# A minibinder against a Planctomycetota discoidin domain-containing protein

The starting design is a 64-residue minibinder that sets two helices and nearby loops against an acidic, loop-rich face of its target, a discoidin domain-containing protein from Planctomycetota.

Starting design: MPRAELNGREVRNAEELRELLERRIAVHHKYGKSFTPKMMRRFRAAARKFGAEEELAYLFERAQ

Target: MRRGTCLTTFGLMTAMLVGLAQAQEGLKPIEIKLPKPVFIGTPKNIPPGTTVEKETGKPRPPFMAPEGTTNVAAKKPVTSSCQEPIIGDLELVTDGDKEATDGSYVELPPGLQHVQLDLKADYSIYAIVVWHYHMDPRVYRDVVVQVADDADFISNVRTLFNNDHDNSAGLGIGKEREYFDTYEGRLIDAKGIKTRYVRLYSKGSTANDRNHYIEVEVYGKPTK

Predicted starting complex, target first:
């Protein structure tokens, strides 16, 4: 084994092995471009028994993922349980605008709703970050995030997050805590799962029974 | 040929844009909502691609 142009010296295999080893070594913090912080106050009327994630008063710790991980959801197609949102267009979910000041959000009707991203290819995904409506003090209690191999969500469906404690969504009882939606978004560890389709279910919030999405980002790499 | 994509639909000309704009206004109004500034900018940008912003101005007035 050589160093030299391990660099490129002895043809494909050796140079590739050194390059591959270095690529596999690096976990780096993902670069999430956050919207402006907004003070939102404390949610009111939280139902008894709700186990909200503890707020630390500190920024979220960096999330480590393999080097080269980027937001593979940017501008990707979005479908939904409701094709005619009350407010907005479904493309707002992946358009990169996380500032909520100009109405950069989708409002879906009451009940169980979902948005679904078609990444257009298989990716190894490491994090999913969702912003619902971080301009208001809201707690989200019936959130289920899944991935699947097909657009109809019948092949190889895996659940990455589920805080639906009473199974009101019908997708299983979850154990994740309820969460505030803040300017940082809610990050869900996707654990390097290979997938093309990502679906996020919601069923209102403590503020009202409608469903809101400002942005969903998916941090991943091509499966190569 | 200029194209725009709005709410997952390909829009190929001013007539298709008018139809989509009318539909989206009707849905917003059904729930007592108006277009947000973001929605207005997206639809106005599409109208400019087709040279139809003046032609559709009456609908942009209604969308607010």
């Amino acid at each position: 084994m050589r160093r030299g142009t391990c660099l490129t010296t002895f043809g494909l295999m050796t140079a590739m092995l050194v390059g591959l080893a270095q690529a596999q070594e690096g976990l780096k913090p993902i670069e999430i471009k956050l919207p402006k912080p907004v003070f939102i106050g404390t949610p009111k009327n939280i139902p008894p028994g709700t186990t909200v994630e503890k707020e630390t008063g500190k920024p979220r710790p960096p999330f480590m993922a393999p080097e080269g991980t980027t937001n593979v959801a940017a501008k990707k197609p979005v479908t939904s349980s409701c094709q005619e949102p009350i407010i907005g267009d479904l493309e707002l979910v992946t358009d990169g605008d996380k500032e909520a000041t100009d109405g950069s959000y989708v409002e879906l009707p009451p009940g169980l709703q979902h948005v679904q991203l078609d990444l257009k290819a298989d990716y190894s995904i490491y994090a999913i970050v969702v912003w619902h409506y971080h301009m208001d003090p809201r707690v989200y209690r019936d959130v289920v995030v899944q991935v699947a191999d097909d657009a109809d969500f019948i092949s190889n469906v895996r659940t990455l997050f589920n805080n639906d404690h009473d199974n009101s969504a019908g997708l299983g009882i979850g154990k994740e805590r309820e969460y505030f939606d803040t300017y940082e978004g809610r990050l869900i560890d996707a654990k390097g799962i290979k997938t093309r389709y990502v679906r996020l279910y919601s069923k209102g919030s403590t503020a009202n029974d409608r469903n809101h999405y400002i942005e969903v980002e998916v941090y991943g790499k091509p499966t190569k | 040929m200029p194209r725009a994509e709005l709410n997952g639909r390909e829009v190929r000309n001013a007539e298709e844009l008018r139809e989509l704009l009318e539909r989206r206004i009707a849905v917003h109004h059904k729930y007592g909502k108006s277009f947000t500034p973001k929605m207005m900018r997206r639809f106005r940008a599409a109208a400019r691609k087709f040279g139809a912003e003046e032609e559709l101005a009456y609908l942009f007035e209604r969308a607010q």

All structures here are modelled, and their effects on binding are estimates that no experiment has tested.

The binder's first helix lies along target residues Glu84 to Asp89, a stretch that includes the hydrophobic pair Ile86 and Ile87. Its second helix offers positive charges to target Asp89, Glu91, Asp95, Asp97 and Asp102. Each step makes one substitution in the incumbent, the best design so far.

## Around the target's isoleucine pair

Binder Tyr31, in the first helix, rests against target Ile86. What does p.Tyr31Gln do?

Prediction: The variant is expected to bind more weakly and is dropped. Its placement on the target is too uncertain to read contacts from, so a need for the aromatic ring is only a guess.

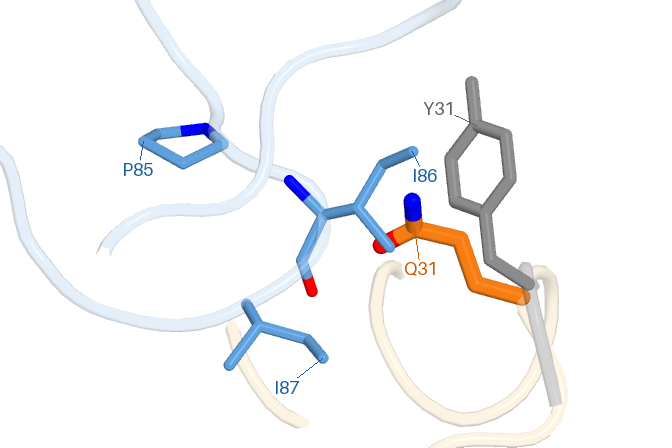
The p.Tyr31Gln variant is laid onto the earlier pose, with the old side chain gray, the new one orange, and target Pro85, Ile86 and Ile87 blue. Throughout, dashed lines are the polar contacts of just the one model drawn; the text goes by what most predictions agree on, which may be fewer bonds.

Binder loop residue Lys33 lies across target Ile86 and Ile87, near the like charge of target Arg210. How does p.Lys33Arg fare?

Prediction: This substitution is predicted to strengthen binding and joins the incumbent. Arginine gives up packing on target Ile86 but forms a salt bridge with target Glu107. Its longer reach and broad charged tip probably make that pairing possible.

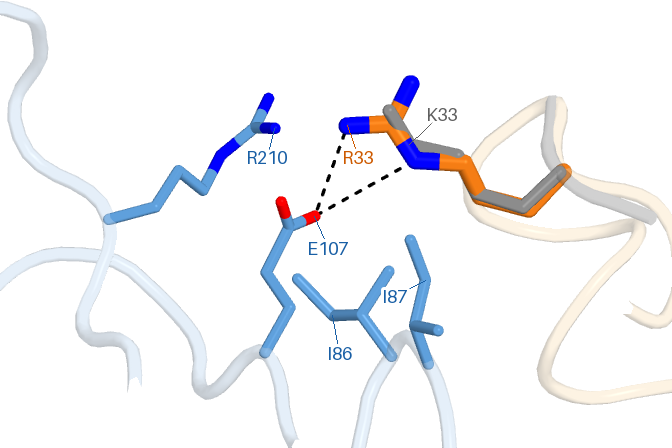
The p.Lys33Arg site is shown with target Ile86, Ile87, Glu107 and Arg210.

Binder Tyr31 still leans on target Ile86. What if p.Tyr31Phe removes only its hydroxyl?

Prediction: Weaker binding is predicted, so tyrosine stays. Phenylalanine keeps the same packing, and the contacts do not explain why the hydroxyl seems to matter.

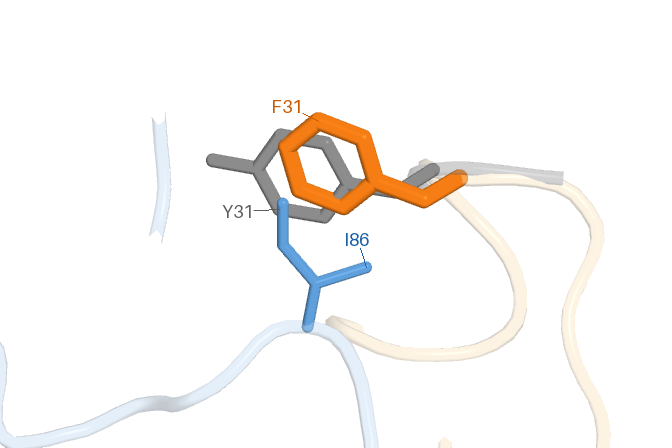
Target Ile86 appears beside p.Tyr31Phe.

## The helices and the target's acidic loops

Binder Phe43, in the second helix, only grazes target Asp89. What comes of adding a hydroxyl with p.Phe43Tyr?

Prediction: The design is predicted to bind much more tightly and becomes the incumbent. Tyrosine packs against target Asp89 and hydrogen-bonds to it. Binder Arg23 also gains packing on target Glu84, and binder His28 a hydrogen bond to the backbone of target Gly88. The likely key is that a hydroxyl gives the carboxylate a donor, which a bare ring lacks.

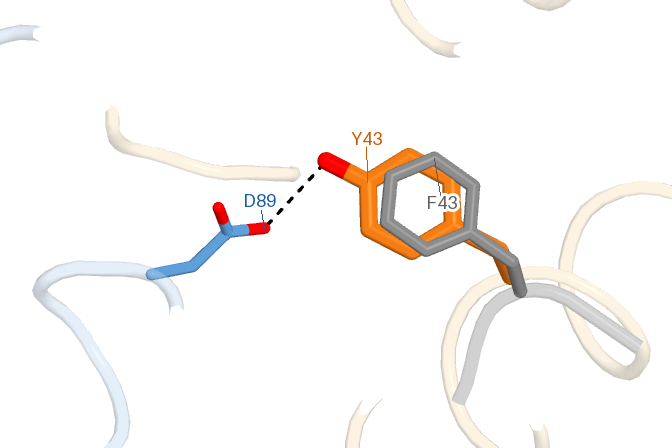
The p.Phe43Tyr substitution is drawn with target Asp89.

Binder Val27, in the first helix, brushes target Glu84, Pro85 and Ile86. How does the interface take p.Val27His?

Prediction: Binding is predicted to weaken, and valine remains. Histidine hydrogen-bonds to the backbone of target Glu84 and Pro85, but binder Arg24 and Thr36 lose their bonds to the backbone of target Pro85 and Gly103, respectively. The ring may be displacing interactions worth more than its own.

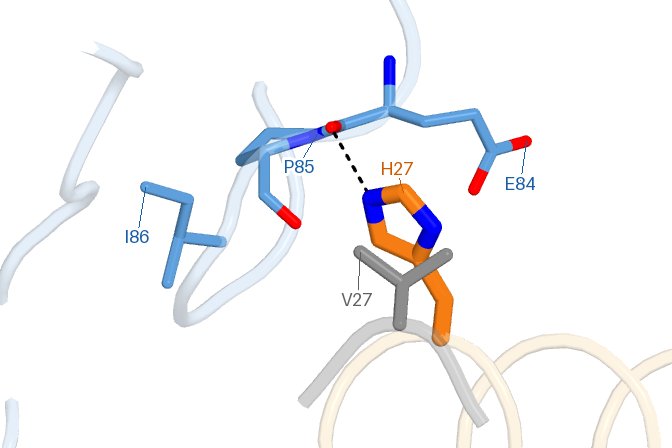
Target Glu84, Pro85 and Ile86 accompany p.Val27His.

Binder Arg41, in the second helix, forms a salt bridge with target Asp102. What follows from p.Arg41Leu?

Prediction: The change is predicted to weaken binding greatly and is discarded. Leucine finds no stable partner, and binder Lys38 loses its backbone hydrogen bond to target Asp102. Binder Thr36 and Met39 also lose contacts, suggesting that the salt bridge helps seat this end of the helix.

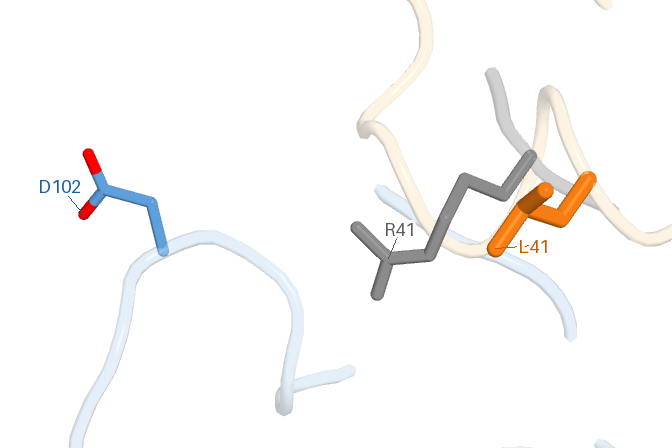
The p.Arg41Leu site is shown beside target Asp102.

## The binder's hairpin and first helix

Binder Gly8, in the turn between two strands, hydrogen-bonds through its backbone to target Glu91. What happens when p.Gly8His adds a side chain?

Prediction: This variant is predicted to bind far more weakly, so glycine stays. Histidine hardly reaches target Glu91, and binder Asn7 loses its hold on target Gln83, Asp89 and Leu90. Glycine's small size and backbone freedom probably let the turn fit here.

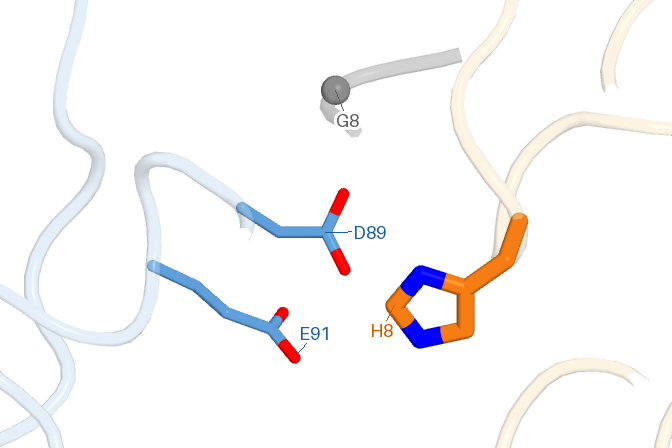
For p.Gly8His, the earlier binder is laid onto the new pose beside target Asp89 and Glu91.

Binder His28, in the first helix, sits against target Ile86 and Ile87 and hydrogen-bonds to the backbone of target Gly88. Where does p.His28Ala lead?

Prediction: Tighter binding is predicted, and alanine is carried forward. It only skims target Ile86, and binder Thr36, Met39 and Arg42 shed some contacts. However, binder Tyr31 now packs against target Pro109 and Arg210, with a backbone hydrogen bond to the latter. Removing bulk may let the helix settle toward this further patch.

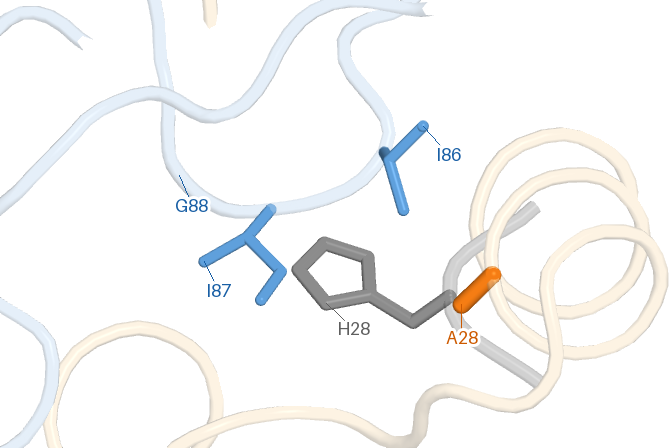
Target Ile86, Ile87 and Gly88 are drawn around p.His28Ala.

Binder Leu6, in the first strand, makes glancing contact with target Asp89 and Glu91. What is the effect of p.Leu6Asp?

Prediction: Aspartate is predicted to weaken binding and is not kept. It lies near the like charge of target Glu84, while binder Asn7 again parts from target Gln83, Asp89 and Leu90. Repulsion plausibly shifts the turn.

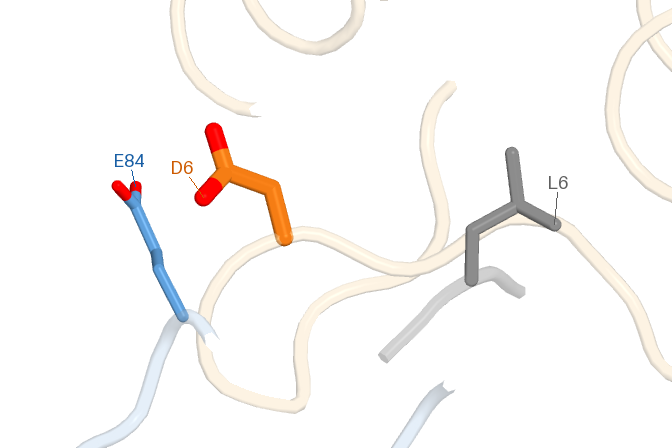
For p.Leu6Asp, the earlier binder is superimposed on the new pose near target Glu84.

Binder Asn7, in the turn, hydrogen-bonds to the backbone of target Gln83 and Leu90, rests on target Asp89, and bonds through its own backbone to target Glu91. How does p.Asn7Arg compare?

Prediction: Binding is predicted to be much weaker, and asparagine is retained. Arginine gains a salt bridge with target Glu84 but loses the bond to target Leu90. Farther away, binder Thr36 and Pro37 stop packing on target Gly103 and Asp102. The long side chain may tilt the binder, at a cost that matching charge cannot repay.

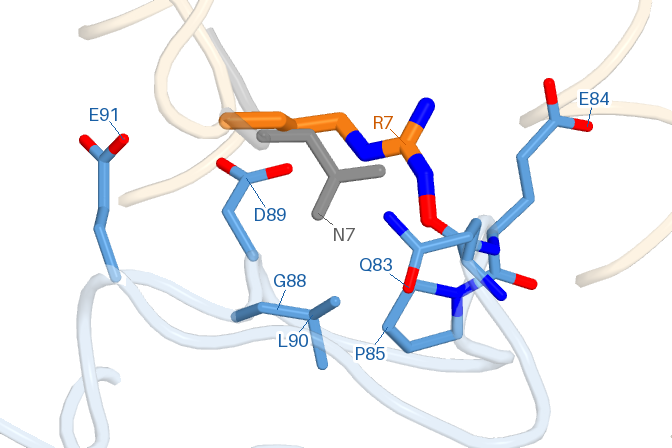
The p.Asn7Arg site appears among target residues including Gln83, Glu84, Asp89, Leu90 and Glu91.

Binder Glu5, in the first strand, scarcely meets target Glu91. Does shortening it with p.Glu5Asp matter?

Prediction: Modelled binding is essentially unchanged, and the incumbent stands. Aspartate keeps the charge and the same faint contact, as might be expected at the interface's edge.

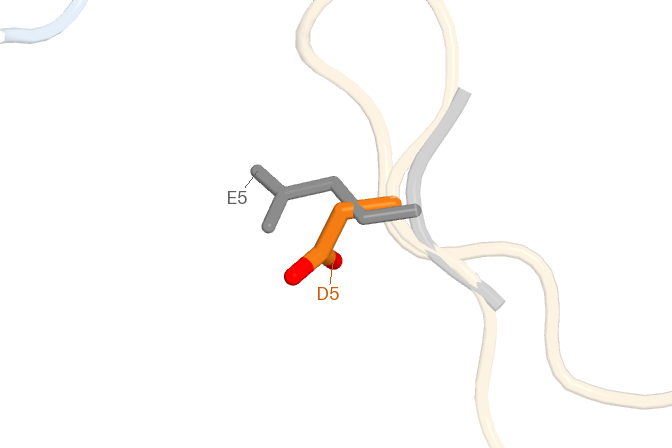
The p.Glu5Asp site is shown with no target residue near enough to draw.

Binder Arg23, in the first helix, makes a salt bridge with target Glu84. What does p.Arg23His bring?

Prediction: The variant is predicted to bind about equally well and is not adopted. Histidine packs against target Glu84 in place of the bridge, so this charge pair appears replaceable.

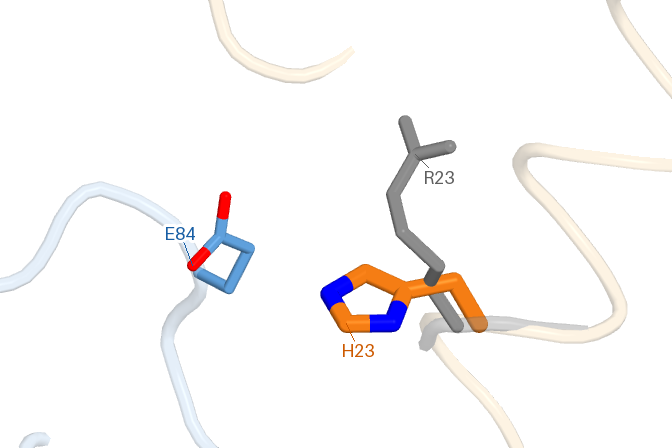
Target Glu84 is shown next to p.Arg23His.

Binder Val27 still lightly touches target Glu84, Pro85 and Ile86. What about p.Val27Ile?

Prediction: No real change in binding is predicted, and valine stays. Isoleucine packs against target Glu84, while binder Arg42 loses packing on target Asp89. A modest aliphatic extension seems to fit without net benefit.

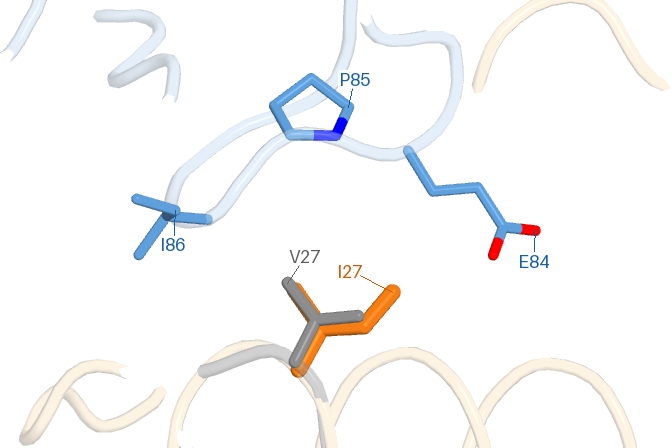
The p.Val27Ile substitution is drawn with target Glu84, Pro85 and Ile86.

## The loop between the binder's helices

Binder Thr36 rests on target Gly103. How does p.Thr36Gln play out?

Prediction: Expected binding stays about level, leaving the incumbent in place. Glutamine also rests on target Gly103, so either polar side chain apparently serves.

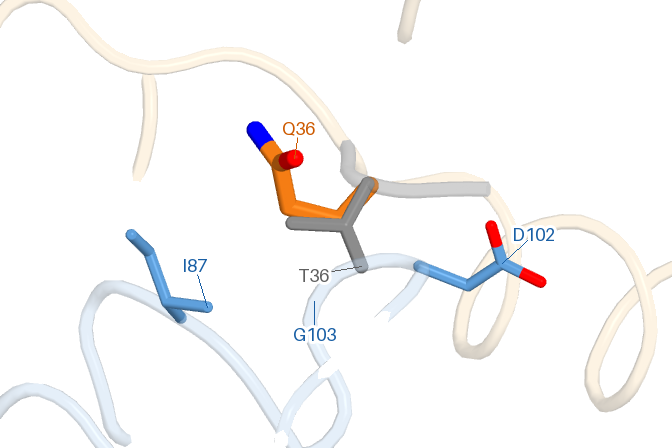
Target Ile87, Asp102 and Gly103 appear with p.Thr36Gln.

In the incumbent, binder Arg33 lies on target Ile86 and Ile87 and pairs with target Glu107, close to target Arg210. What results from p.Arg33Phe?

Prediction: Phenylalanine is predicted to weaken binding sharply and is set aside. It covers both isoleucines but cannot make the salt bridge, and binder Tyr31 loses its contacts with target Pro109 and Arg210. Together with the lysine comparison, this suggests that reaching target Glu107 matters more than escaping the nearby positive charge.

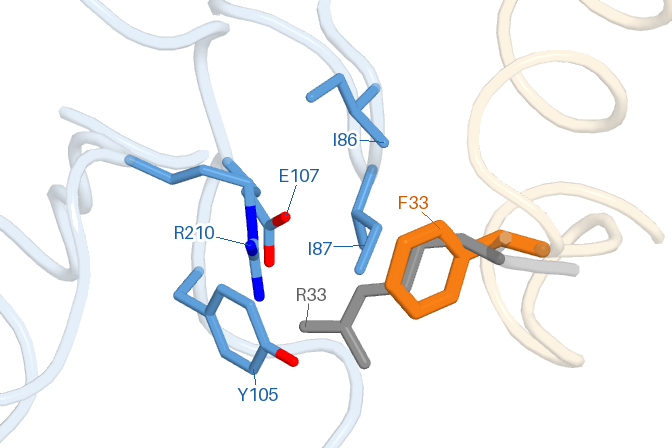
The p.Arg33Phe site is shown with target Ile86, Ile87, Tyr105, Glu107 and Arg210.

## The whole interface

The best design overall carries p.His28Ala/p.Lys33Arg/p.Phe43Tyr and is predicted to bind far more tightly than the start, with a confidently modelled interface.

Final design: MPRAELNGREVRNAEELRELLERRIAVAHKYGRSFTPKMMRRYRAAARKFGAEEELAYLFERAQ

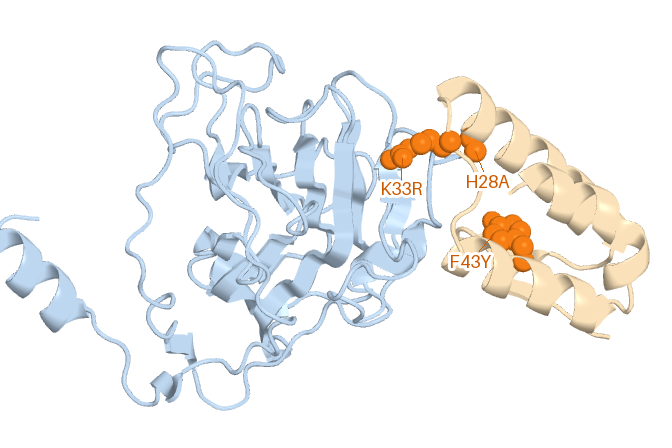
The final complex shows the target in pale blue and the binder in pale orange, with the substituted side chains as orange spheres.

What does this target want from a binder? The predictions favor well-placed positive charges and hydrogen-bond donors facing its acidic residues: binder Arg33 at target Glu107, binder Arg41 at target Asp102, and binder Tyr43 at target Asp89. Binder Arg9, Arg24, Lys38 and Arg42 also form salt bridges, though no step tests them.

For fit, the predictions favor Asn7 and Gly8 in the binder's turn, and a small Ala28 with a full tyrosine at position 31 in its first helix. Binder positions 5, 23 and 36 tolerate the alternatives tried, and position 27 accepts isoleucine but fares worse with histidine. The predictions argue against hydrophobic replacements for binder Arg33 or Arg41, negative charge at binder position 6, and bulky side chains in the turn, even one that brings a new salt bridge.